# Reading a nanobody's interface with a phage WhiB-like domain

The starting design is a nanobody that rests all three CDR loops and part of its framework against a mostly helical surface. Its target is a WhiB-like iron-sulfur binding domain protein from an uncultured Caudovirales phage.

Target sequence: MTLRQIERKYIELQEAIRNNDGVQCAELPSVFFPNDEPDPESRQVMVDVAKQICNDCPVKLRCFDYALSAGMHGIWGGTTYEERQKLKASS

Starting nanobody: DVQLQESGGGLVQAGGSLRLSCAASGSISRVLATGWWRQAPGKEREFVARIDYFGETILADSVKGRFTISIDSAENTLALQMNRLKPEDTAVYYCFALDNGEYWGQGTQVTVSS

Backbone model:
């Protein structure tokens, strides 16, 4: 995936966000970065909350697509970084 | 929740072909991504292939040119066409889907004899 292709996906995501008058996750940004939380039980609560928010998000697919391509950390499109790593060849 | 069931495994001689299928309880074409992993005895599970919602595919280097991944939306199945099989392809093959969580099948045995 080239930088140009990733930038195109970013632009598509931003246009989708504008066309839907923003996203709910902007109001609760910290729950989308569970790996910043040292307590494992709190991390799981953050994951569950973020996935619930993403499940209703109109830009879920574009959000996932960008994050997979760009190698983003955190929860994007209802997916954790660890889940997205399972979609990549490990070798 | 998505339930996955693999079929099509079996015994085949080296150089042969098999086609694996994975039946899904939910819409397989509408998940974020779906694919195949495999686990040989005494080894960790390893990535084989995946296809995402937009139809983009990735295959492991060890199977490129030999394996093809596809979705049949009408039958609601994921398929793995395996050609030019080698003894090192011997493993349990697992169907995998990512949606609002990870979902795994129970696996199907593929055995390639020399």
């Amino acid at each position: 995936m080239t930088l140009r292709q990733i930038e195109r996906k970013y632009i598509e995501l931003q246009e989708a966000i504008r066309n839907n008058d923003g996203v709910q996750c902007a109001e609760l940004p910290s729950v989308f970065f569970p790996n910043d939380e040292p307590d494992p039980e709190s991390r799981q609560v953050m994951v569950d909350v973020a996935k619930q928010i993403c499940n209703d998000c109109p830009v879920k697919l574009r959000c996932f697509d960008y994050a997979l391509s760009a190698g983003m950390h955190g929860i994007w499109g209802g997916t954790t970084y660890e889940e997205r790593q399972k979609l990549k060849a490990s070798s | 929740d998505v339930q996955l069931q693999e079929s099509g495994g079996g015994l085949v001689q080296a150089g042969g072909s098999l086609r694996l299928s994975c039946a899904a309880s939910g819409s397989i074409s509408r998940v974020l991504a779906t694919g195949w992993w495999r686990q040989a005895p005494g080894k960790e599970r390893e990535f084989v292939a995946r296809i995402d919602y937009f139809g983009e595919t990735i295959l492991a280097d060890s199977v490129k040119g030999r394996f093809t991944i596809s979705i049949d939306s009408a039958e609601n199945t994921l398929a793995l066409q395996m050609n030019r099989l080698k003894p090192e392809d011997t493993a349990v093959y697992y169907c995998f889907a990512l949606d609002n969580g990870e979902y795994w099948g129970q696996g199907t045995q593929v055995t390639v004899s020399s």

Nothing here is measured: every structure and binding effect is a computational prediction. Numbering runs sequentially along each chain, without an antibody scheme.

The binder's Ala33, Phe47, Arg50, Phe96 and Leu98 gather around target Leu87, while its Trp37 and Glu102 meet target Lys86. Nearby, the binder's Leu32, Tyr53 and Phe54 cover the target helix bearing Leu61, Phe64 and Asp65. Every substitution is in the binder, and each mutant is built from, and compared with, the best design so far.

## CDR3 and its neighbours

Tyr53 in CDR2 lies against target Leu61, and Phe96 in CDR3 against target Lys86 and Leu87. Is binding better after Tyr53→Ser and Phe96→Leu, or not? It is predicted to be worse. Ser53 still reaches the leucine, but Leu96 only grazes target Leu87, and the binder's Trp37 trades its hold on target Lys86 for contact with Leu87. The smaller side chains probably support this patch less well.

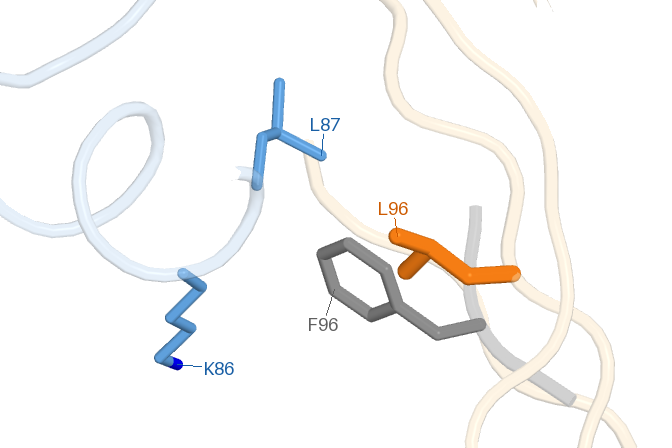
Phe96→Leu beside target Lys86 and Leu87, with the old side chain gray, the new one orange and target residues blue. Only one of the repeated predictions is pictured each time, with dashes for its possible hydrogen bonds; the description keeps to bonds found in a majority of the models.

Leu98 nestles among target Phe64, Thr79, Glu83 and Leu87, while Gly101 brushes target Lys51 and Glu83. Is binding lost with Leu98→Phe and Gly101→Ser? Yes, predicted binding declines sharply. No reliable pose emerges, though a rigid ring may be too bulky for the leucine's niche.

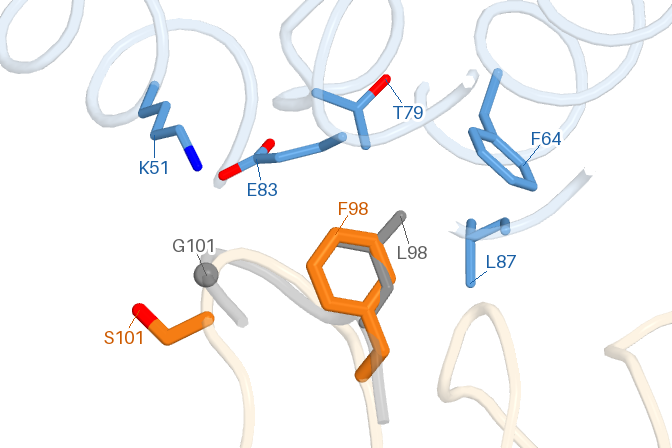
Leu98→Phe and Gly101→Ser with target Lys51, Phe64, Thr79, Glu83 and Leu87.

Next to that glycine, the backbone of Asn100 hydrogen-bonds to target Lys51. Which binds more tightly, a mutant with Asn100→Arg and Gly101→Asp or the best design so far? Neither; they look equivalent in the prediction, and the start stays. Arg100 keeps the backbone bond and adds a hydrogen bond to target Gln52. Asp101 forms a salt bridge with target Lys51 but sits near target Glu83, so repulsion may offset the attraction.

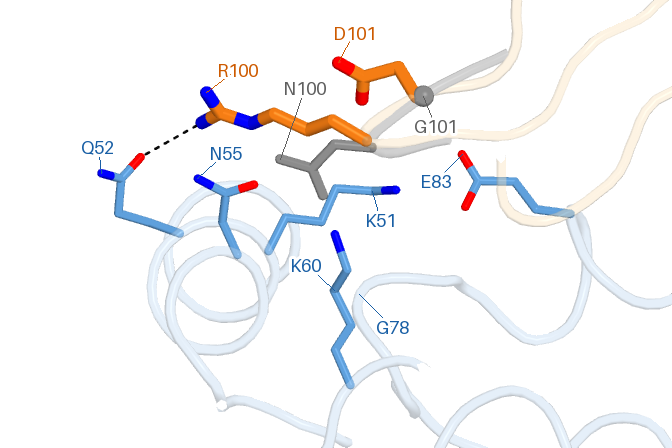
Asn100→Arg and Gly101→Asp near target Lys51, Gln52 and Glu83.

Glu102 also lies near target Glu83, but makes a salt bridge with target Lys86. Which direction does binding move with Glu102→His and Asn100→Asp? Steeply downward, by prediction. The complex has no dependable pose. Histidine is mostly uncharged and would probably forfeit the bridge, although Asp100 may contribute too.

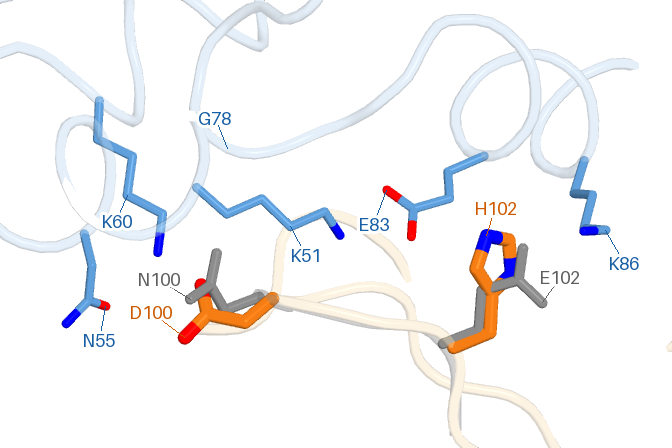
Glu102→His and Asn100→Asp, laid onto the earlier design's pose, near target Lys51, Glu83 and Lys86.

## CDR1, CDR2 and the helix face

In CDR1, Ile28 makes no lasting target contact, while Ala33 touches target Leu87. Is binding better after Ile28→Leu and Ala33→Val, or not? The prediction is worse, with the pose left uncertain. Valine's branch might crowd a spot suited to a methyl group, or Leu28 might reshape the loop.

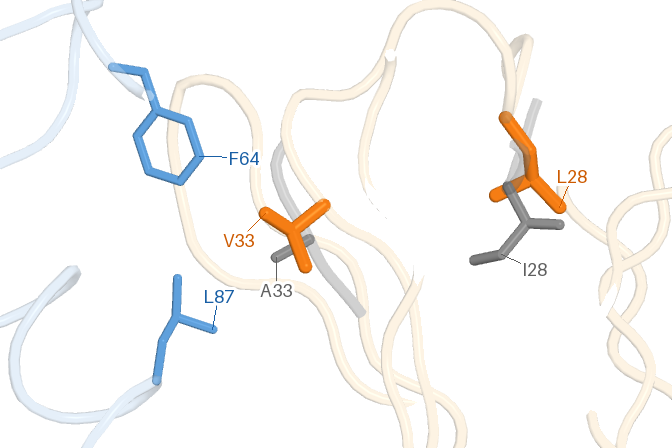
Ala33→Val and Ile28→Leu with target Phe64 and Leu87.

Phe54 in CDR2 spreads across target Leu61, Arg62 and Asp65. Is binding lost with Phe54→Thr and Phe96→Gly, the latter beside target Lys86 and Leu87? Yes, predicted binding falls a long way, and no convincing pose remains. Removing both rings probably strips too much nonpolar surface from the interface.

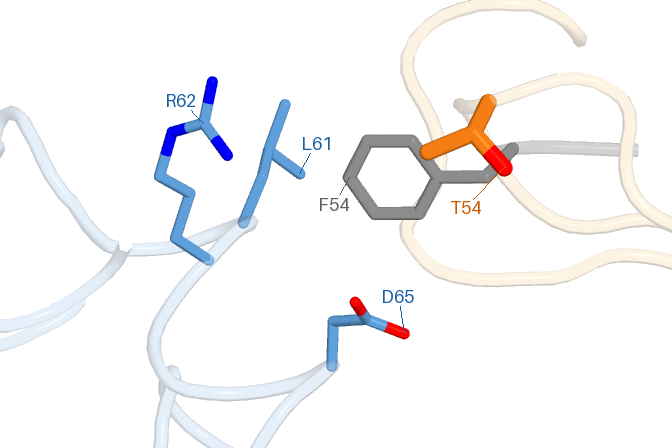
Phe54→Thr beside target Leu61, Arg62 and Asp65.

Return to Tyr53, on target Leu61, and Gly101, at the CDR3 rim. Which binds more tightly, a mutant with Tyr53→Glu and Gly101→Asn or the best design so far? The best design so far, by a wide predicted margin. The mutant cannot be placed reliably, but a carboxylate seems a poor partner for a leucine, especially with target Asp65 nearby.

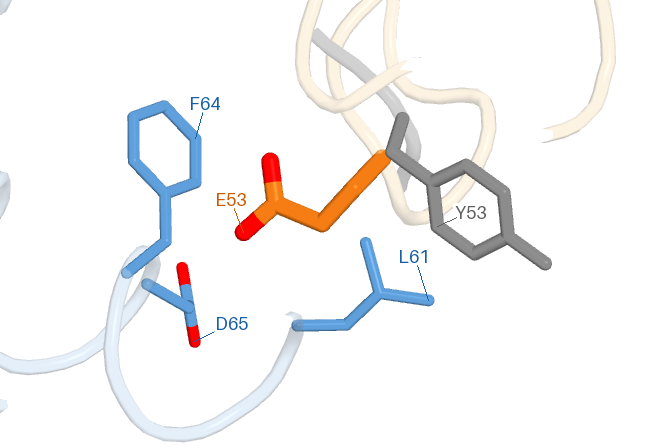
Tyr53→Glu near target Leu61, Phe64 and Asp65.

Neither Arg30 in CDR1 nor Thr57 in CDR2 touches the target consistently. Which direction does binding move with Arg30→Ser and Thr57→Ile? Upward, in the prediction, and both substitutions are carried forward. The new residues make no lasting contact either, so contacts do not explain the gain.

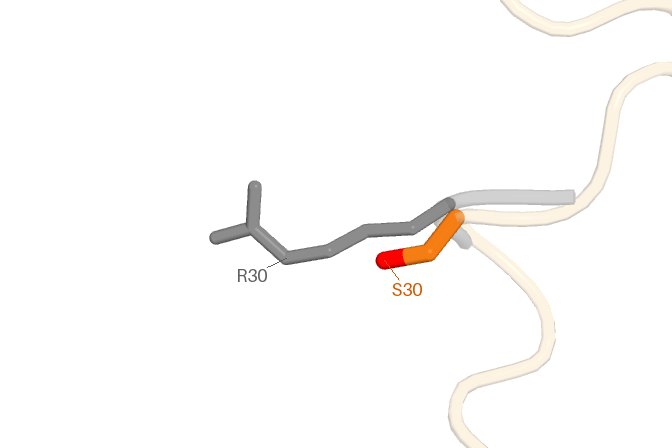
Arg30→Ser, with no target residue close enough to be drawn.

Arg50 in CDR2 leans on target Leu87 and hydrogen-bonds to its backbone, while Ile58 skims target Ala89. Is binding better after Arg50→Val and Ile58→Val, or not? It is predicted to be far worse, without a trustworthy pose. Valine lacks arginine's reach and hydrogen-bond donors, which makes position 50 the likelier cause.

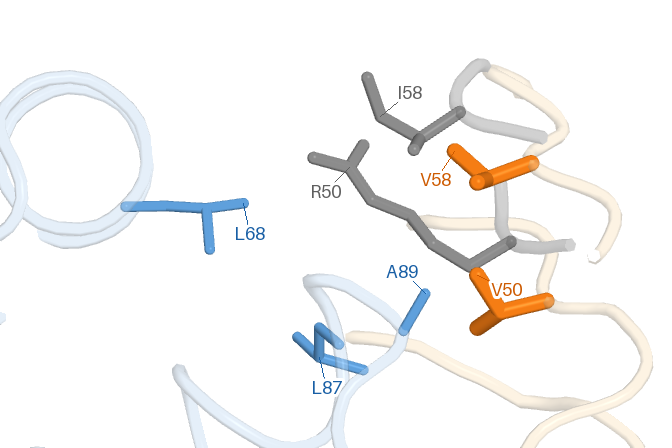
Arg50→Val and Ile58→Val with target Leu68, Leu87 and Ala89.

Tyr53 and Phe54 share target Leu61, and Phe54 also covers target Arg62 and Asp65. Is binding lost with Tyr53→Arg and Phe54→Tyr? Yes, computed binding declines. Both new residues still touch the leucine, and the binder's Asp99 gains a salt bridge with target Lys60, but Tyr54 leaves target Arg62. This patch may prefer less polar partners.

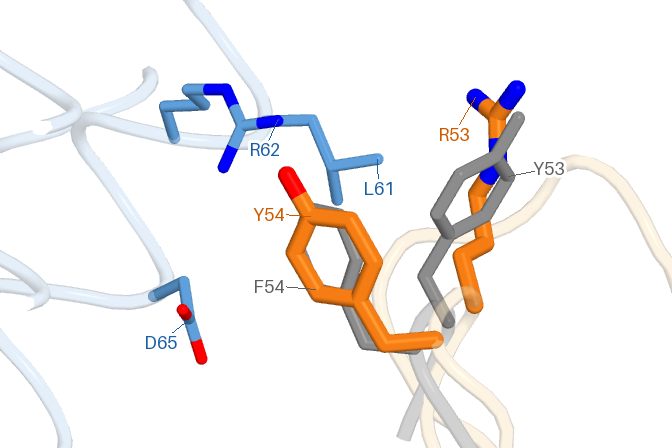
Phe54→Tyr and Tyr53→Arg beside target Leu61, Arg62 and Asp65.

Leu32 in CDR1 now rests on target Phe64 alone, and Asp52 in CDR2 sits close to the like charge of target Asp65. Which binds more tightly, a mutant with Leu32→Phe and Asp52→Thr or the best design so far? The mutant is predicted to, and both substitutions are kept. Phe32 spans target Lys60, Leu61, Phe64 and Thr79, while neutral Thr52 just brushes target Leu68. Broader packing, relief of repulsion or both could account for the gain.

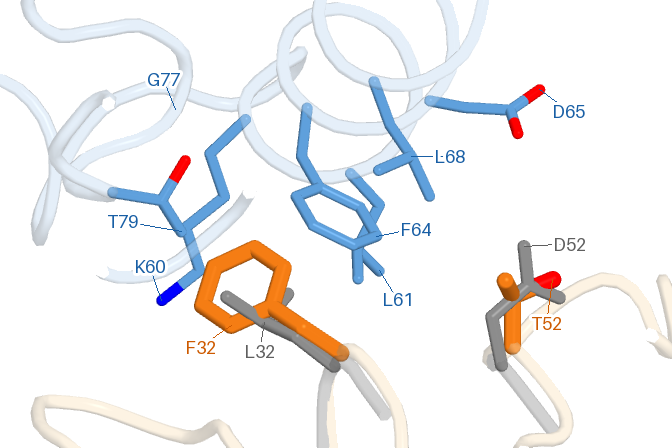
Leu32→Phe and Asp52→Thr among target Lys60, Leu61, Phe64, Asp65, Leu68 and Thr79.

## Around target Leu87 and Phe64

Arg50 retains its bond to the backbone of target Leu87, while Asn100 now only skims target Lys51. Which direction does binding move with Arg50→Met and Asn100→Asp? Far downward, as modelled, with no settled pose. Methionine is long but cannot donate that hydrogen bond. Asp100 also featured in an earlier large decline, however, so the cause remains ambiguous.

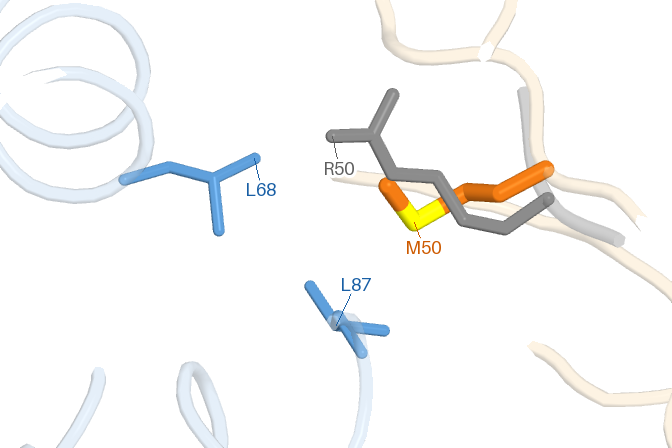
Arg50→Met near target Leu68 and Leu87.

Ala33 and Tyr53 each touch a target leucine, Leu87 and Leu61 respectively. Is binding better after Ala33→Ser and Tyr53→Thr, or not? It is expected to be much worse. No reliable pose shows why, but small polar side chains probably cover leucines poorly.

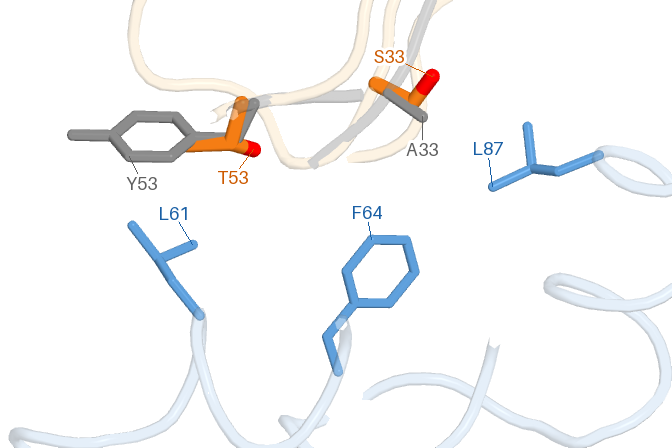
Ala33→Ser and Tyr53→Thr with target Leu61, Phe64 and Leu87.

Phe54 still covers the target helix, and Glu102 still pairs with target Lys86. Is binding lost with Phe54→Ile and Glu102→Asp? Yes, the predicted decline is large. Asp102 preserves the salt bridge, whereas Ile54 only grazes target Lys9 and Asp65. The binder's Tyr53 makes extra contacts along the helix, but these apparently cannot replace the flat ring.

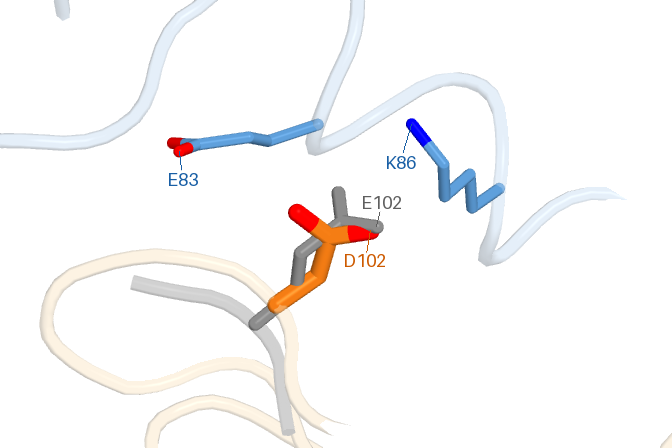
Glu102→Asp beside target Glu83 and Lys86.

Phe32 reaches from target Lys60 to Thr79, and Ile58 lightly touches target Ala89. Which binds more tightly, a mutant with Phe32→Leu and Ile58→Leu or the best design so far? Neither; their predicted binding is about the same, so Phe32 and Ile58 stay. Leu32 retreats to target Phe64, and Leu58 meets target Lys88. Either that contact compensates, or the earlier gain owed more to Thr52 than to the ring.

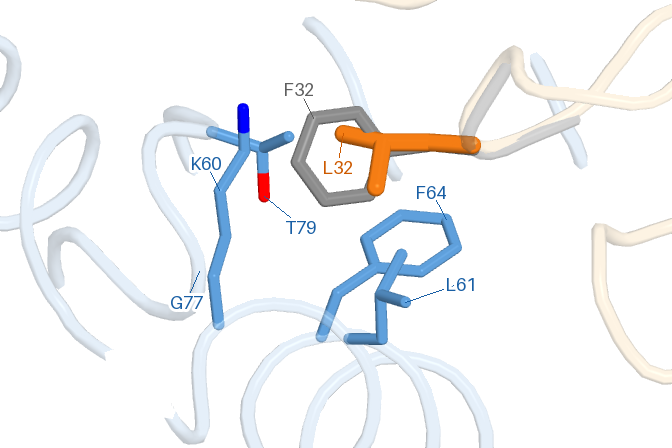
Phe32→Leu among target Lys60, Leu61, Phe64 and Thr79.

Leu98 now sits against target Phe64, Thr79 and Glu83, and Arg50 against target Leu87. Which direction does binding move with Arg50→Lys and Leu98→Thr? Sharply downward, by prediction, leaving the pose unresolved. Lysine keeps the charge but may miss the backbone bond, and threonine may underfill the leucine's niche.

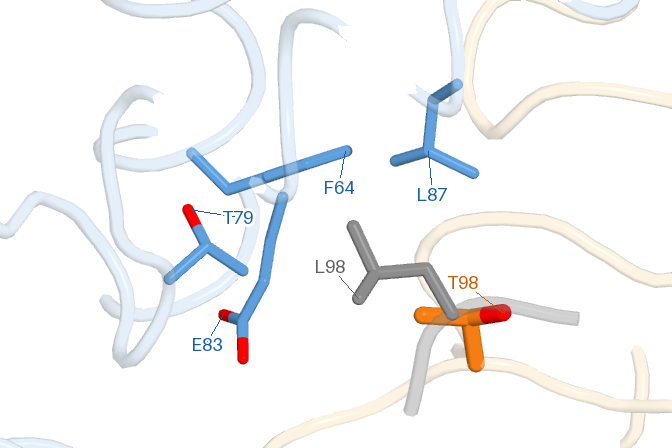
Leu98→Thr near target Phe64, Thr79, Glu83 and Leu87.

Thr52 hardly reaches target Leu68, while Phe54 lies across target Leu61, Arg62 and Asp65. Is binding better after Thr52→Ile and Phe54→Tyr, or not? It is computed to be far worse. Ile52 presses on target Phe64, Leu68 and Leu87, and Tyr54 hydrogen-bonds to target Arg62 but leaves Leu61. The binder shifts toward the target's C-terminus, separating its Trp37 from target Lys86 and its Phe47 from target Leu87. The new contacts seem to come at the framework's expense.

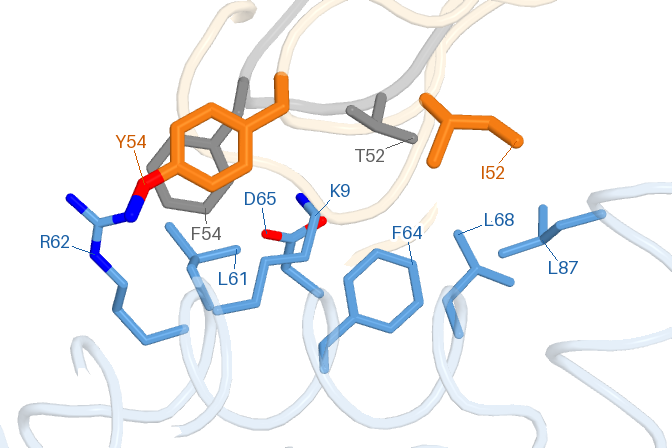
Phe54→Tyr and Thr52→Ile with target Leu61, Arg62, Phe64, Asp65, Leu68 and Leu87.

Now take Thr52, beside target Leu68, together with Leu98, against target Phe64, Thr79 and Glu83. Is binding lost with Thr52→Ile and Leu98→Ile? Yes, predicted binding drops heavily. Ile98 gives up the leucine's contacts and only skims target Leu87. Ile52 packs as in the previous mutant, and the same shift and framework losses recur, suggesting that this shared substitution wedges the binder out of place.

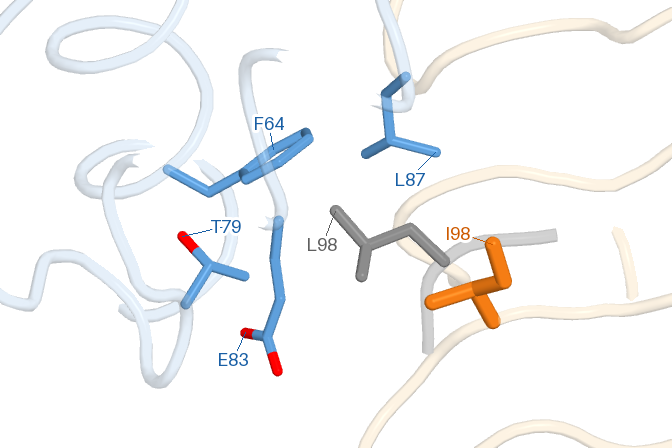
Leu98→Ile near target Phe64, Thr79, Glu83 and Leu87.

## What this target wants

The best design overall carries Arg30→Ser, Leu32→Phe, Asp52→Thr and Thr57→Ile. It is predicted to bind far better than the start, with moderate confidence in the interface.

Final nanobody: DVQLQESGGGLVQAGGSLRLSCAASGSISSVFATGWWRQAPGKEREFVARITYFGEIILADSVKGRFTISIDSAENTLALQMNRLKPEDTAVYYCFALDNGEYWGQGTQVTVSS

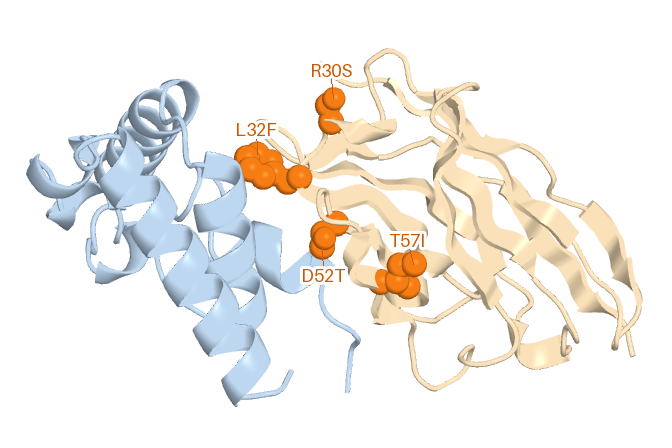
The final complex, with the target pale blue, the binder pale orange and side chains that differ from the start as orange spheres.

Because substitutions come in pairs, preferences at single positions are inferences. Around target Lys86 and Leu87, the predictions favor a binder with aromatic Trp37, Phe47 and Phe96, a small nonpolar Ala33, arginine at 50 to reach the backbone, and an acid at 102 for the salt bridge. Along the target helix bearing Leu61 and Phe64, they favor Tyr53, Phe54 and Leu98, with phenylalanine or perhaps leucine at 32. Position 52 appears to suit a small, neutral side chain. Ser30 and Ile57 help as a pair for unclear reasons, and positions 100 and 101 tolerate at least one charged combination.

The predictions argue against shrinking the aromatic side chains at 53, 54 and 96, replacing Arg50 or Leu98 even with close relatives, and adding bulk at 52. Above all, they disfavor new contacts that pull the binder's framework away from target Lys86 and Leu87.